Q: A tyrosine on a target helix sits amid the site this minibinder covers. The target is a rhodanese-like domain-containing protein from Ignavibacteriota, possibly just one domain of it.

Target: MHSMGYKNVKDLKWGMCSWNEATSAGWVSNTNMASKGNRGGDMVSTNFPKPAAGELPALSTGSKDGAAILRARVEAVFAGGFTQKIARDGVMDATGDYFIVNYWSTDHYNWKHLNGAVQYTPGATSDLTLDNALKTLPTDKKIVIYCYTGQTSAQTAAYLAVLGYDVYSLLYGVNGIDWDNIPANKFVAETEVHDYPLVQ

Starting binder: MKITTEEVEVKNGLFRVIFSSNNDSDDYDDPDVIRLTTLFYRPKNDDGEYGEEEYLFTGPFGQLFKEVLKIIDQ

Computed backbone of the complex, before any changes:
Amino acid sequence: MHSMGYKNVKDLKWGMCSWNEATSAGWVSNTNMASKGNRGGDMVSTNFPKPAAGELPALSTGSKDGAAILRARVEAVFAGGFTQKIARDGVMDATGDYFIVNYWSTDHYNWKHLNGAVQYTPGATSDLTLDNALKTLPTDKKIVIYCYTGQTSAQTAAYLAVLGYDVYSLLYGVNGIDWDNIPANKFVAETEVHDYPLVQ
Amino acid sequence: MKITTEEVEVKNGLFRVIFSSNNDSDDYDDPDVIRLTTLFYRPKNDDGEYGEEEYLFTGPFGQLFKEVLKIIDQ
Repeated sequence: MHSMGYKNVKDLKWGMCSWNEATSAGWVSNTNMASKGNRGGDMVSTNFPKPAAGELPALSTGSKDGAAILRARVEAVFAGGFTQKIARDGVMDATGDYFIVNYWSTDHYNWKHLNGAVQYTPGATSDLTLDNALKTLPTDKKIVIYCYTGQTSAQTAAYLAVLGYDVYSLLYGVNGIDWDNIPANKFVAETEVHDYPLVQ
Repeated sequence: MKITTEEVEVKNGLFRVIFSSNNDSDDYDDPDVIRLTTLFYRPKNDDGEYGEEEYLFTGPFGQLFKEVLKIIDQ
């Protein structure tokens, strides 16, 4: 009695939802291009340093076997809808309620960022790794992570959720805040809505 | 389509991790790039041999997910 078909369908379903949030219909209605109003003026350039390192979140799974812990965490993340998401105004109207992770380069952070946001460098040697600055993330606060589009932040939020952080990904990233002036990865409907791969 | 496979030996077994993407862009925030992680696991038997491989999940975790394997092995 193996449920591999269920797991594959479930995983694909959630992956397709993340992909579909980047389609032109969702992006046009939720970016600053037509209807939501630009909030680039509410971003700042003030540096907010990383906190002192603390501990990783406590994971209570009832098992000391690492693989069993991993299975339980991933299953909990999928049962919760994979990635918790938050809309632009929910964060920007209440920035003090969150620890905000700016997941860009330092150059783009220095351009502008959400008020209170702390810069973490993405990439193969991400700041959000154990050997770098992962432990500077608080375990007792809600975390919002954002990038240009929300795609990388959603993947990274899922990873952090598996580790036990209470984390939200900002829908549409800075494209949803200041589309006109975003320094990279601007969503342009004519360019982005084309031959996306078929579901495999 | 780019596919890489890694094996990660942990205390009680062996993970096989497949990273796949629809292109080989290094831009982590490129909206045209889909990144998937597929994970298999073989538990180590009492005799030290690896047992039957079990599929765990596929999801859009990307390569950063390898950190989870490092952390749970501690």

What does that tyrosine touch?

A: Target Tyr159 meets binder Leu64, Glu67 and Val68. All structures and binding effects here are computed, with nothing measured.

Q: The first trial makes binder mutations Y28Q, D29L and I71M. Tyr28 touches target Gly123 and Thr152, Asp29 hydrogen-bonds to target residues including Thr149 and Thr152, and Ile71 meets target Leu163. Is predicted binding better or worse?

A: Most likely neither. The binder shifts, Gln28 and Leu29 find no lasting partners, and Met71 adds target Leu130 and Leu134. Extra nonpolar packing may offset the losses. The start remains the working design.

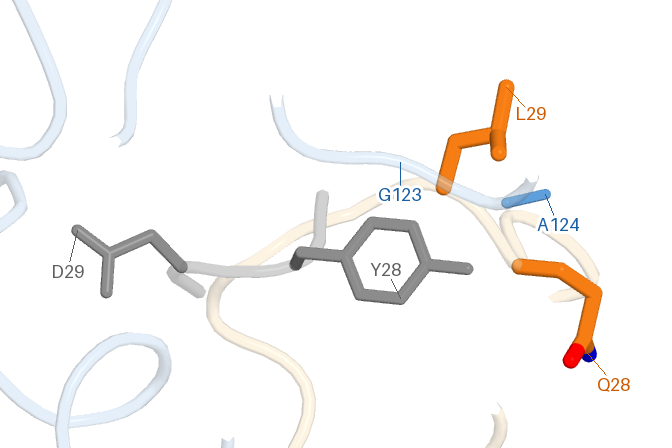
D29L and Y28Q near target Gly123 and Ala124, with the old binder overlaid on the new pose, old side chains gray, new ones orange and target residues blue. Each close-up shows one of several predicted models, with close polar atoms joined by dashes; the discussion ignores those that don't recur across predictions.

Q: Next come I34V, I72A and Q74I. Ile34 has no regular partner, Ile72 rests on target Gly66 and Leu70, and Gln74 grazes target Leu130. A predicted gain or loss?

A: Neither one, so none is kept. Val34 brushes target Leu12, while Ala72 and Ile74 hold no contact. Ile72's packing seems dispensable here.

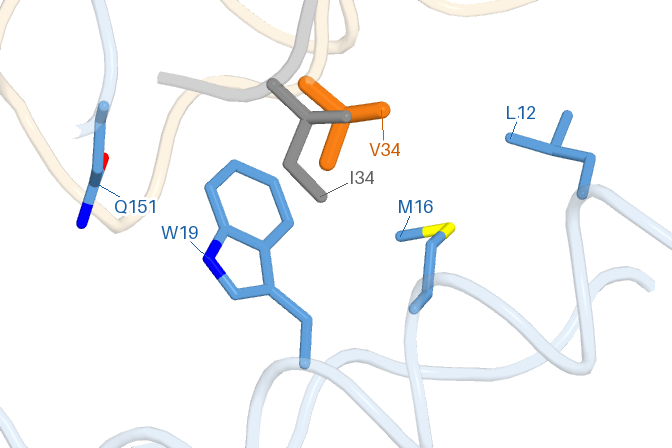
I34V with target Leu12, Met16, Trp19 and Gln151.

Q: Take G62S, I71V and I72L. Gly62 skims target Gln155, while the isoleucines lie against target Leu163, Gly66 and Leu70. Is the modelled complex more or less stable?

A: Much less stable, with no reliable placement of the binder. The mutations look mild, and the contacts don't explain the drop.

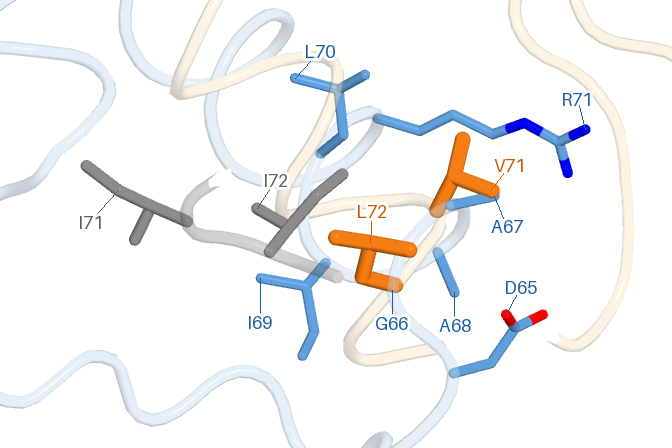
I72L and I71V overlaid on the earlier pose, near target Gly66 and Leu70.

Q: Glu67 lies against target Thr129 and Tyr159 and hydrogen-bonds to the backbone of target Leu130. Does E67D improve predicted affinity over the working design?

A: No, it is about equal, and Glu67 stays. Asp67 keeps those interactions, suggesting that a shorter carboxylate can do the same job.

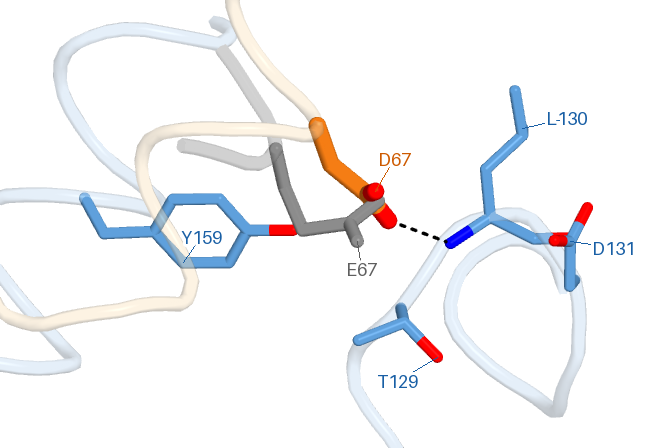
E67D with target Thr129, Leu130 and Tyr159.

Q: What about Y28W, I34M and V68N? Tyr28 meets target Gly123 and Thr152, Ile34 has no settled contact, and Val68 nestles among target Tyr159, Val162 and Leu163. Better or worse predicted binding?

A: Far worse, most likely, and the binder's position is uncertain. A polar amide in that greasy patch is a plausible cause, though Asn68 isn't tested alone.

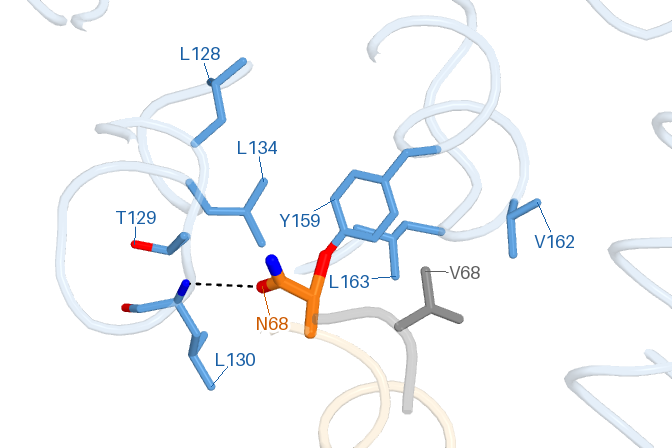
V68N with target Tyr159, Val162 and Leu163.

Q: Tyr41 touches target Ala67, and Phe57 lies on target Val74 and Phe78. Would Y41M with F57Y be a computed gain or loss?

A: A loss, with no dependable binding arrangement. Tyr57 may push a hydroxyl against nonpolar residues, or the missing ring at 41 may matter.

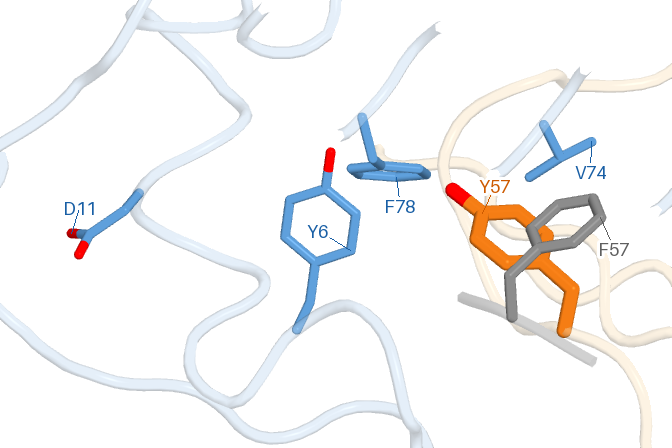
F57Y with target Val74 and Phe78.

Q: Consider Y55F, L56I and V68I. Tyr55 has no consistent contact, Leu56 leans on target Arg71, and Val68 occupies the patch by target Val162. Is the predicted complex more or less stable?

A: Less stable, and its geometry is unresolved. Ile68 might crowd the patch, but either strand mutation could be responsible.

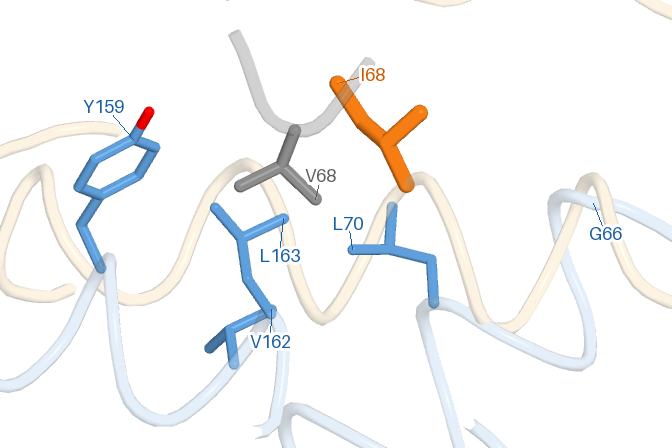
V68I overlaid on the earlier pose, with target Tyr159, Val162 and Leu163.

Q: Now V33T, R35H and L64N. Val33's backbone hydrogen-bonds to target Gln151, Arg35 grazes target Gln155, and Leu64 presses on target Tyr159. Is predicted affinity better than the working design's?

A: Yes, better, and this becomes the working design. Thr33 and His35 keep their predecessors' contacts, while Asn64 hydrogen-bonds to the backbone of target Gly123 and touches target Thr129. An amide plausibly suits that loop's exposed backbone, although the three mutations share the credit.

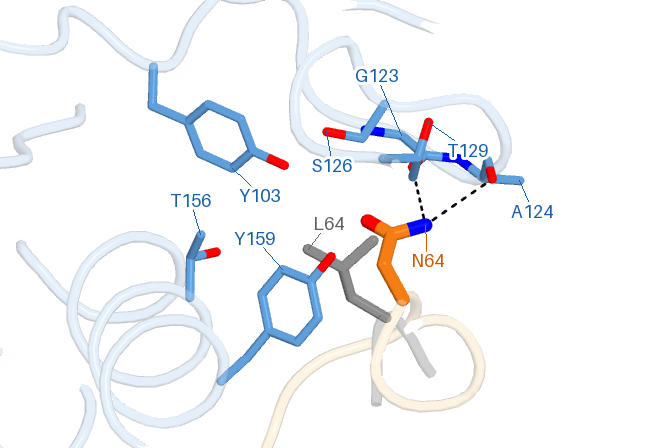
L64N with target Gly123, Thr129 and Tyr159.

Q: In that design Ile34 touches target Val9, Pro60 meets target Leu12, Met16 and Phe82, and Asn64 holds the loop. Do I34Q, P60Y and N64Y make predicted binding better or worse?

A: Worse, most likely. The binder shifts and Gln34 loses contact. Tyr60 meets target Trp19 and Gln155, and Tyr64 hydrogen-bonds to target Tyr103 and Thr156. The bulky rings may displace the binder, since Leu39, Phe61 and Phe65 all lose some packing.

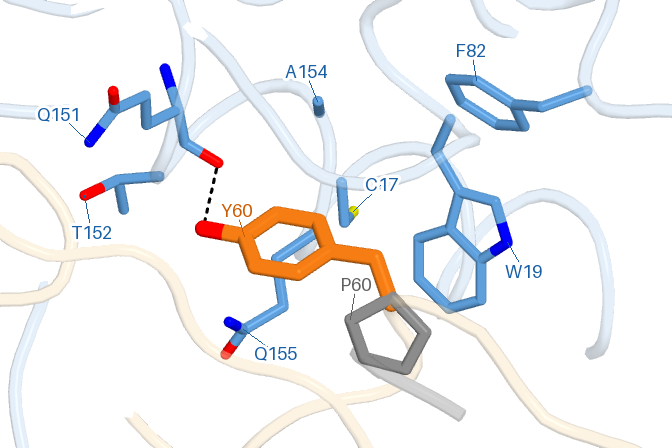
P60Y with target Trp19, Phe82 and Gln155.

Q: Gly62 brushes target Gln155, and Gln63 hydrogen-bonds to the backbone of target Ala124. Is G62D with Q63Y a predicted gain or loss?

A: A gain, and both carry forward. Asp62 and Tyr63 only graze those same partners. However, Pro60 gains packing on target Phe78 and a backbone hydrogen bond to Gln155, and Phe61 reaches target Tyr159. The benefit may come from seating these neighbors better.

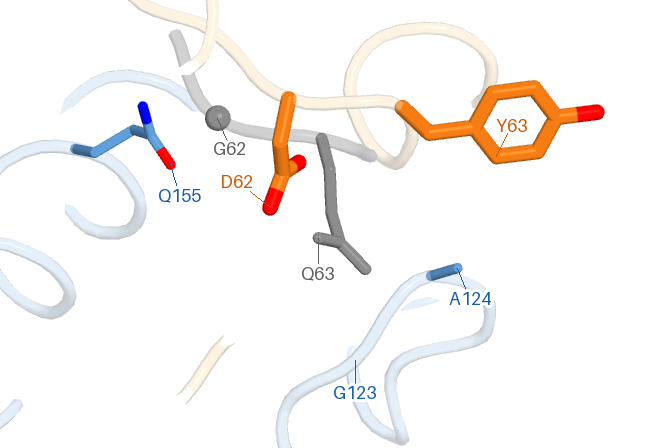
Q63Y and G62D with target Gly123, Ala124 and Gln155.

Q: Tyr28 rests on target Gly123, and Phe65 covers target Leu70, Val74 and Val162. With Y28H and F65H, is the modelled complex more or less stable?

A: Far less stable, with no convincing fit. Polar histidine probably suits Phe65's hydrophobic surroundings poorly, though His28 may contribute.

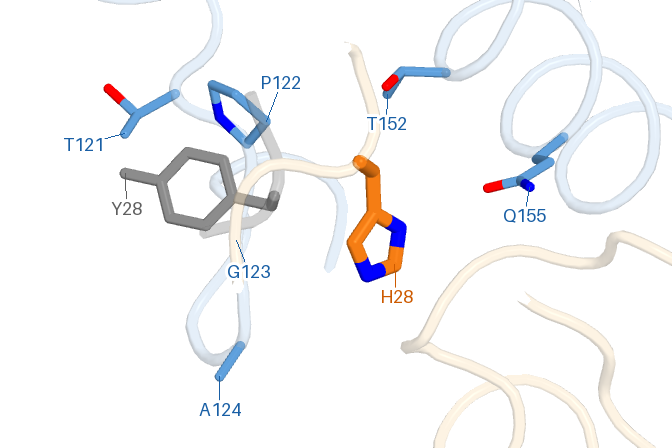
Y28H with target Gly123, Ala124 and Thr152.

Q: Asn64 now hydrogen-bonds to the backbones of target Gly123 and Ser126, and Lys70 lightly touches target Asp131. Do N64D and K70D raise predicted affinity?

A: No, it is much poorer, and the binder has no clear placement. Aspartate lacks asparagine's ability to donate hydrogen bonds to backbone carbonyls, and Asp70 may repel target Asp131. Either could matter.

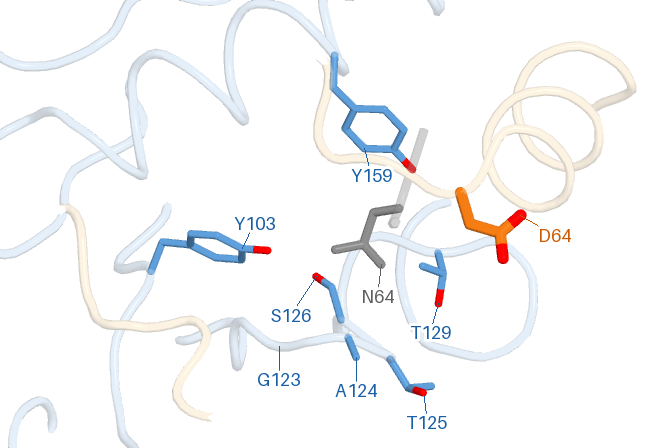
N64D overlaid on the earlier pose, with target Gly123, Ser126 and Thr129.

Q: Asp29 now touches target Tyr148, and its backbone hydrogen-bonds to target Asn185. Does D29L alone make predicted binding better or worse?

A: Better, most likely, and it joins the working design. Leu29 keeps both interactions and adds target Trp104, Pro122 and Thr152. Binder Asp32 gains a salt bridge to target Lys13, and Asp62 a hydrogen bond to target Gln155. Leucine appears to fill a partly aromatic pocket. It found no such seat in the first trial, so its value probably depends on the surrounding residues and pose.

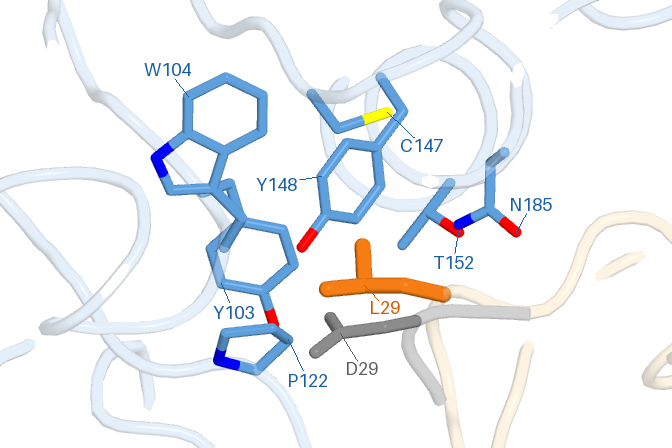
D29L with target Trp104, Pro122, Tyr148 and Thr152.

Q: Asn64 still bonds to target Gly123 and Ser126 and touches target Thr129. Would N64Q be a computed gain or loss?

A: A large loss. Gln64 hydrogen-bonds to target Ser126 and the Leu128 backbone and meets Tyr159, but releases Gly123. Binder Asp62 also loses target Gln155. The amide seems to need asparagine's shorter reach.

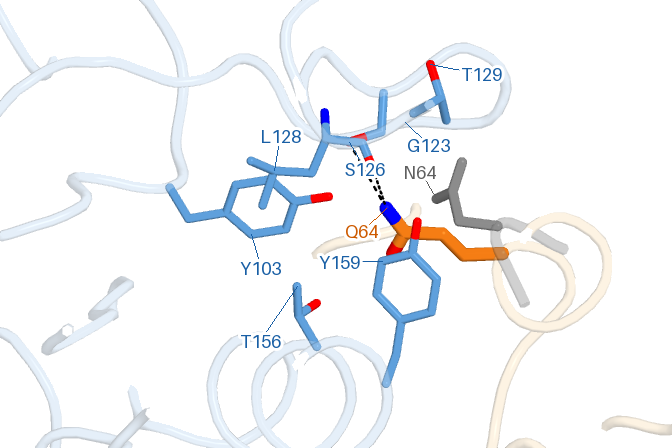
N64Q with target Gly123, Ser126, Leu128 and Tyr159.

Q: Met1 touches target Tyr6, and Glu67 bonds to the target Leu130 backbone beside Thr129 and Tyr159. Do M1F and E67V leave the predicted complex more or less stable?

A: Much less stable, with no trustworthy pose. Valine's side chain cannot hydrogen-bond, which may explain it, but this trial cannot separate the mutations.

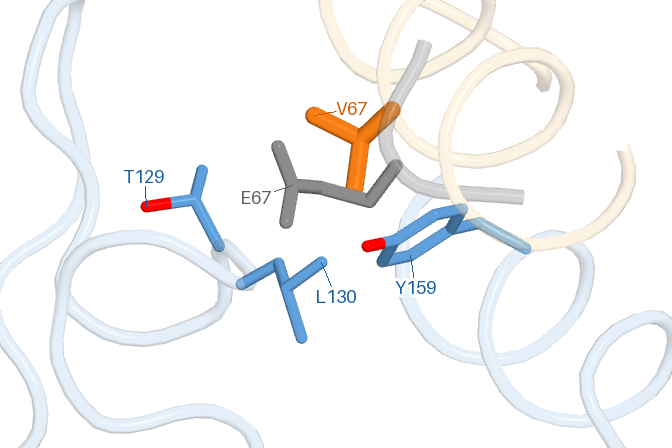
E67V with target Thr129, Leu130 and Tyr159.

Q: Then K2Y, D62E and I72V. Lys2 has no regular partner, Asp62 hydrogen-bonds to target Gln155, and Ile72 touches target Gly66. Is predicted affinity any better?

A: No, far poorer. Tyr2 stays unengaged, Val72 meets target Gly66 and Ile69, and Glu62 touches Gln155 without the hydrogen bond. Binder Asn64 also loses its bond to target Ser126. Disturbing this polar cluster may be the cost, though no mutation is isolated.

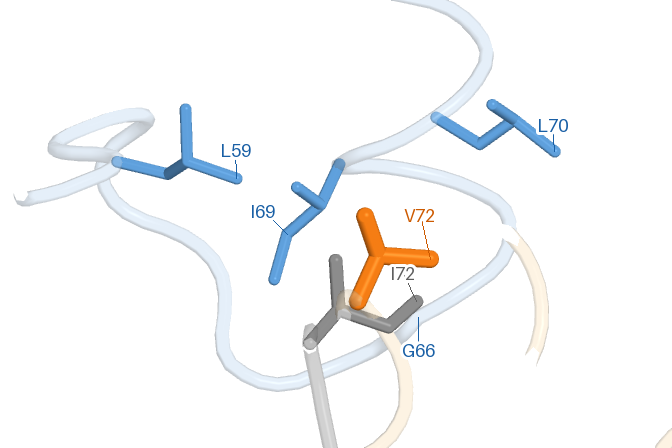
I72V with target Gly66, Ile69 and Leu70.

Q: Does E67V alone, replacing the glutamate bonded to target Leu130, make predicted binding better or worse?

A: Far worse, most likely. Val67 still touches target Thr129 and Tyr159, but the hydrogen bond disappears, and binder Leu29 and Asp62 lose interactions too. Since aspartate kept the bond and was tolerated earlier, the carboxylate looks like the important feature.

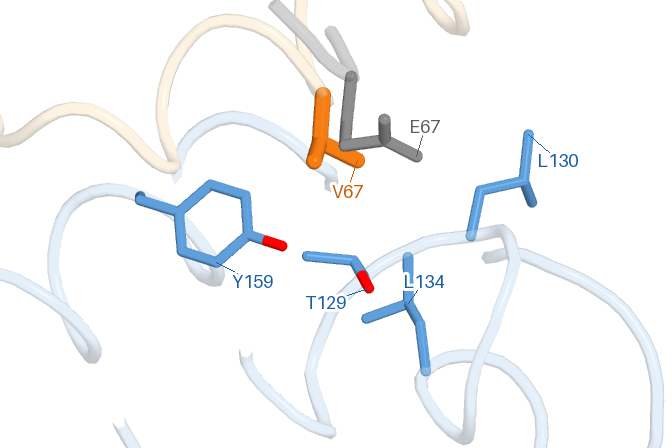
E67V with target Thr129, Leu130, Leu134 and Tyr159.

Q: Ser20 hydrogen-bonds to target Tyr6, Leu29 fills the pocket by target Trp104, and Ile72 meets target Gly66. Are S20F, L29A and I72F a predicted gain or loss?

A: A loss. Phe20 lets go of Tyr6, and Ala29 retains only target Tyr148 and Asn185. Phe72 reaches target Leu59, Leu70, Arg73 and Val162, but that apparently cannot repay the emptier pocket and lost hydrogen bonding.

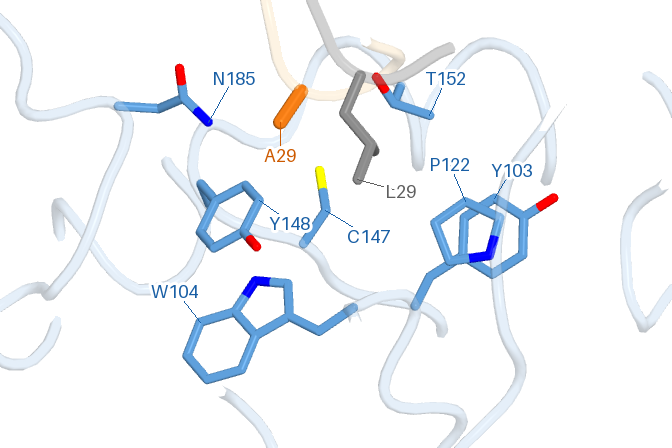
L29A with target Trp104, Pro122, Tyr148 and Thr152.

Q: Which design is best overall?

A: The one carrying D29L, V33T, R35H, G62D, Q63Y and L64N. It is predicted to bind far better than the start, and its interface is modelled with confidence.

Final binder: MKITTEEVEVKNGLFRVIFSSNNDSDDYLDPDTIHLTTLFYRPKNDDGEYGEEEYLFTGPFDYNFKEVLKIIDQ

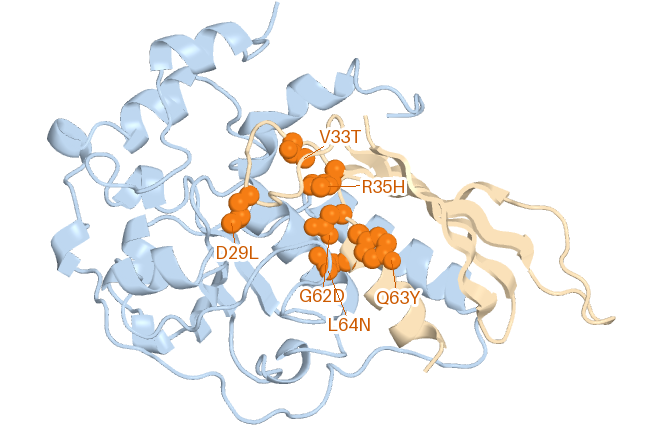
The whole final complex, with the target pale blue, the binder pale orange and side chains that differ from the start as orange spheres.

Q: What does this target want from a binder?

A: The predictions favor a hydrophobic center, with binder Phe57, Pro60, Phe61, Phe65 and Val68 covering target Leu70, Val74, Phe78, Phe82, Tyr159, Val162 and Leu163. Leucine at 29 adds packing by target Trp104 and Tyr148 when the pose seats it there.

Beside that center, they favor precisely fitted polar groups: asparagine at 64 for the backbone of target Gly123 and Ser126, a carboxylate at 67 for the target Leu130 backbone and, less certainly, aspartate at 62 for target Gln155.

The clearest things to avoid are lengthening Asn64 and replacing the carboxylate at 67 with a nonpolar group. Polar substitutions at 57, 65 or 68 and bulky rings at 60 or 64 also look unfavorable, though they appear only alongside other mutations.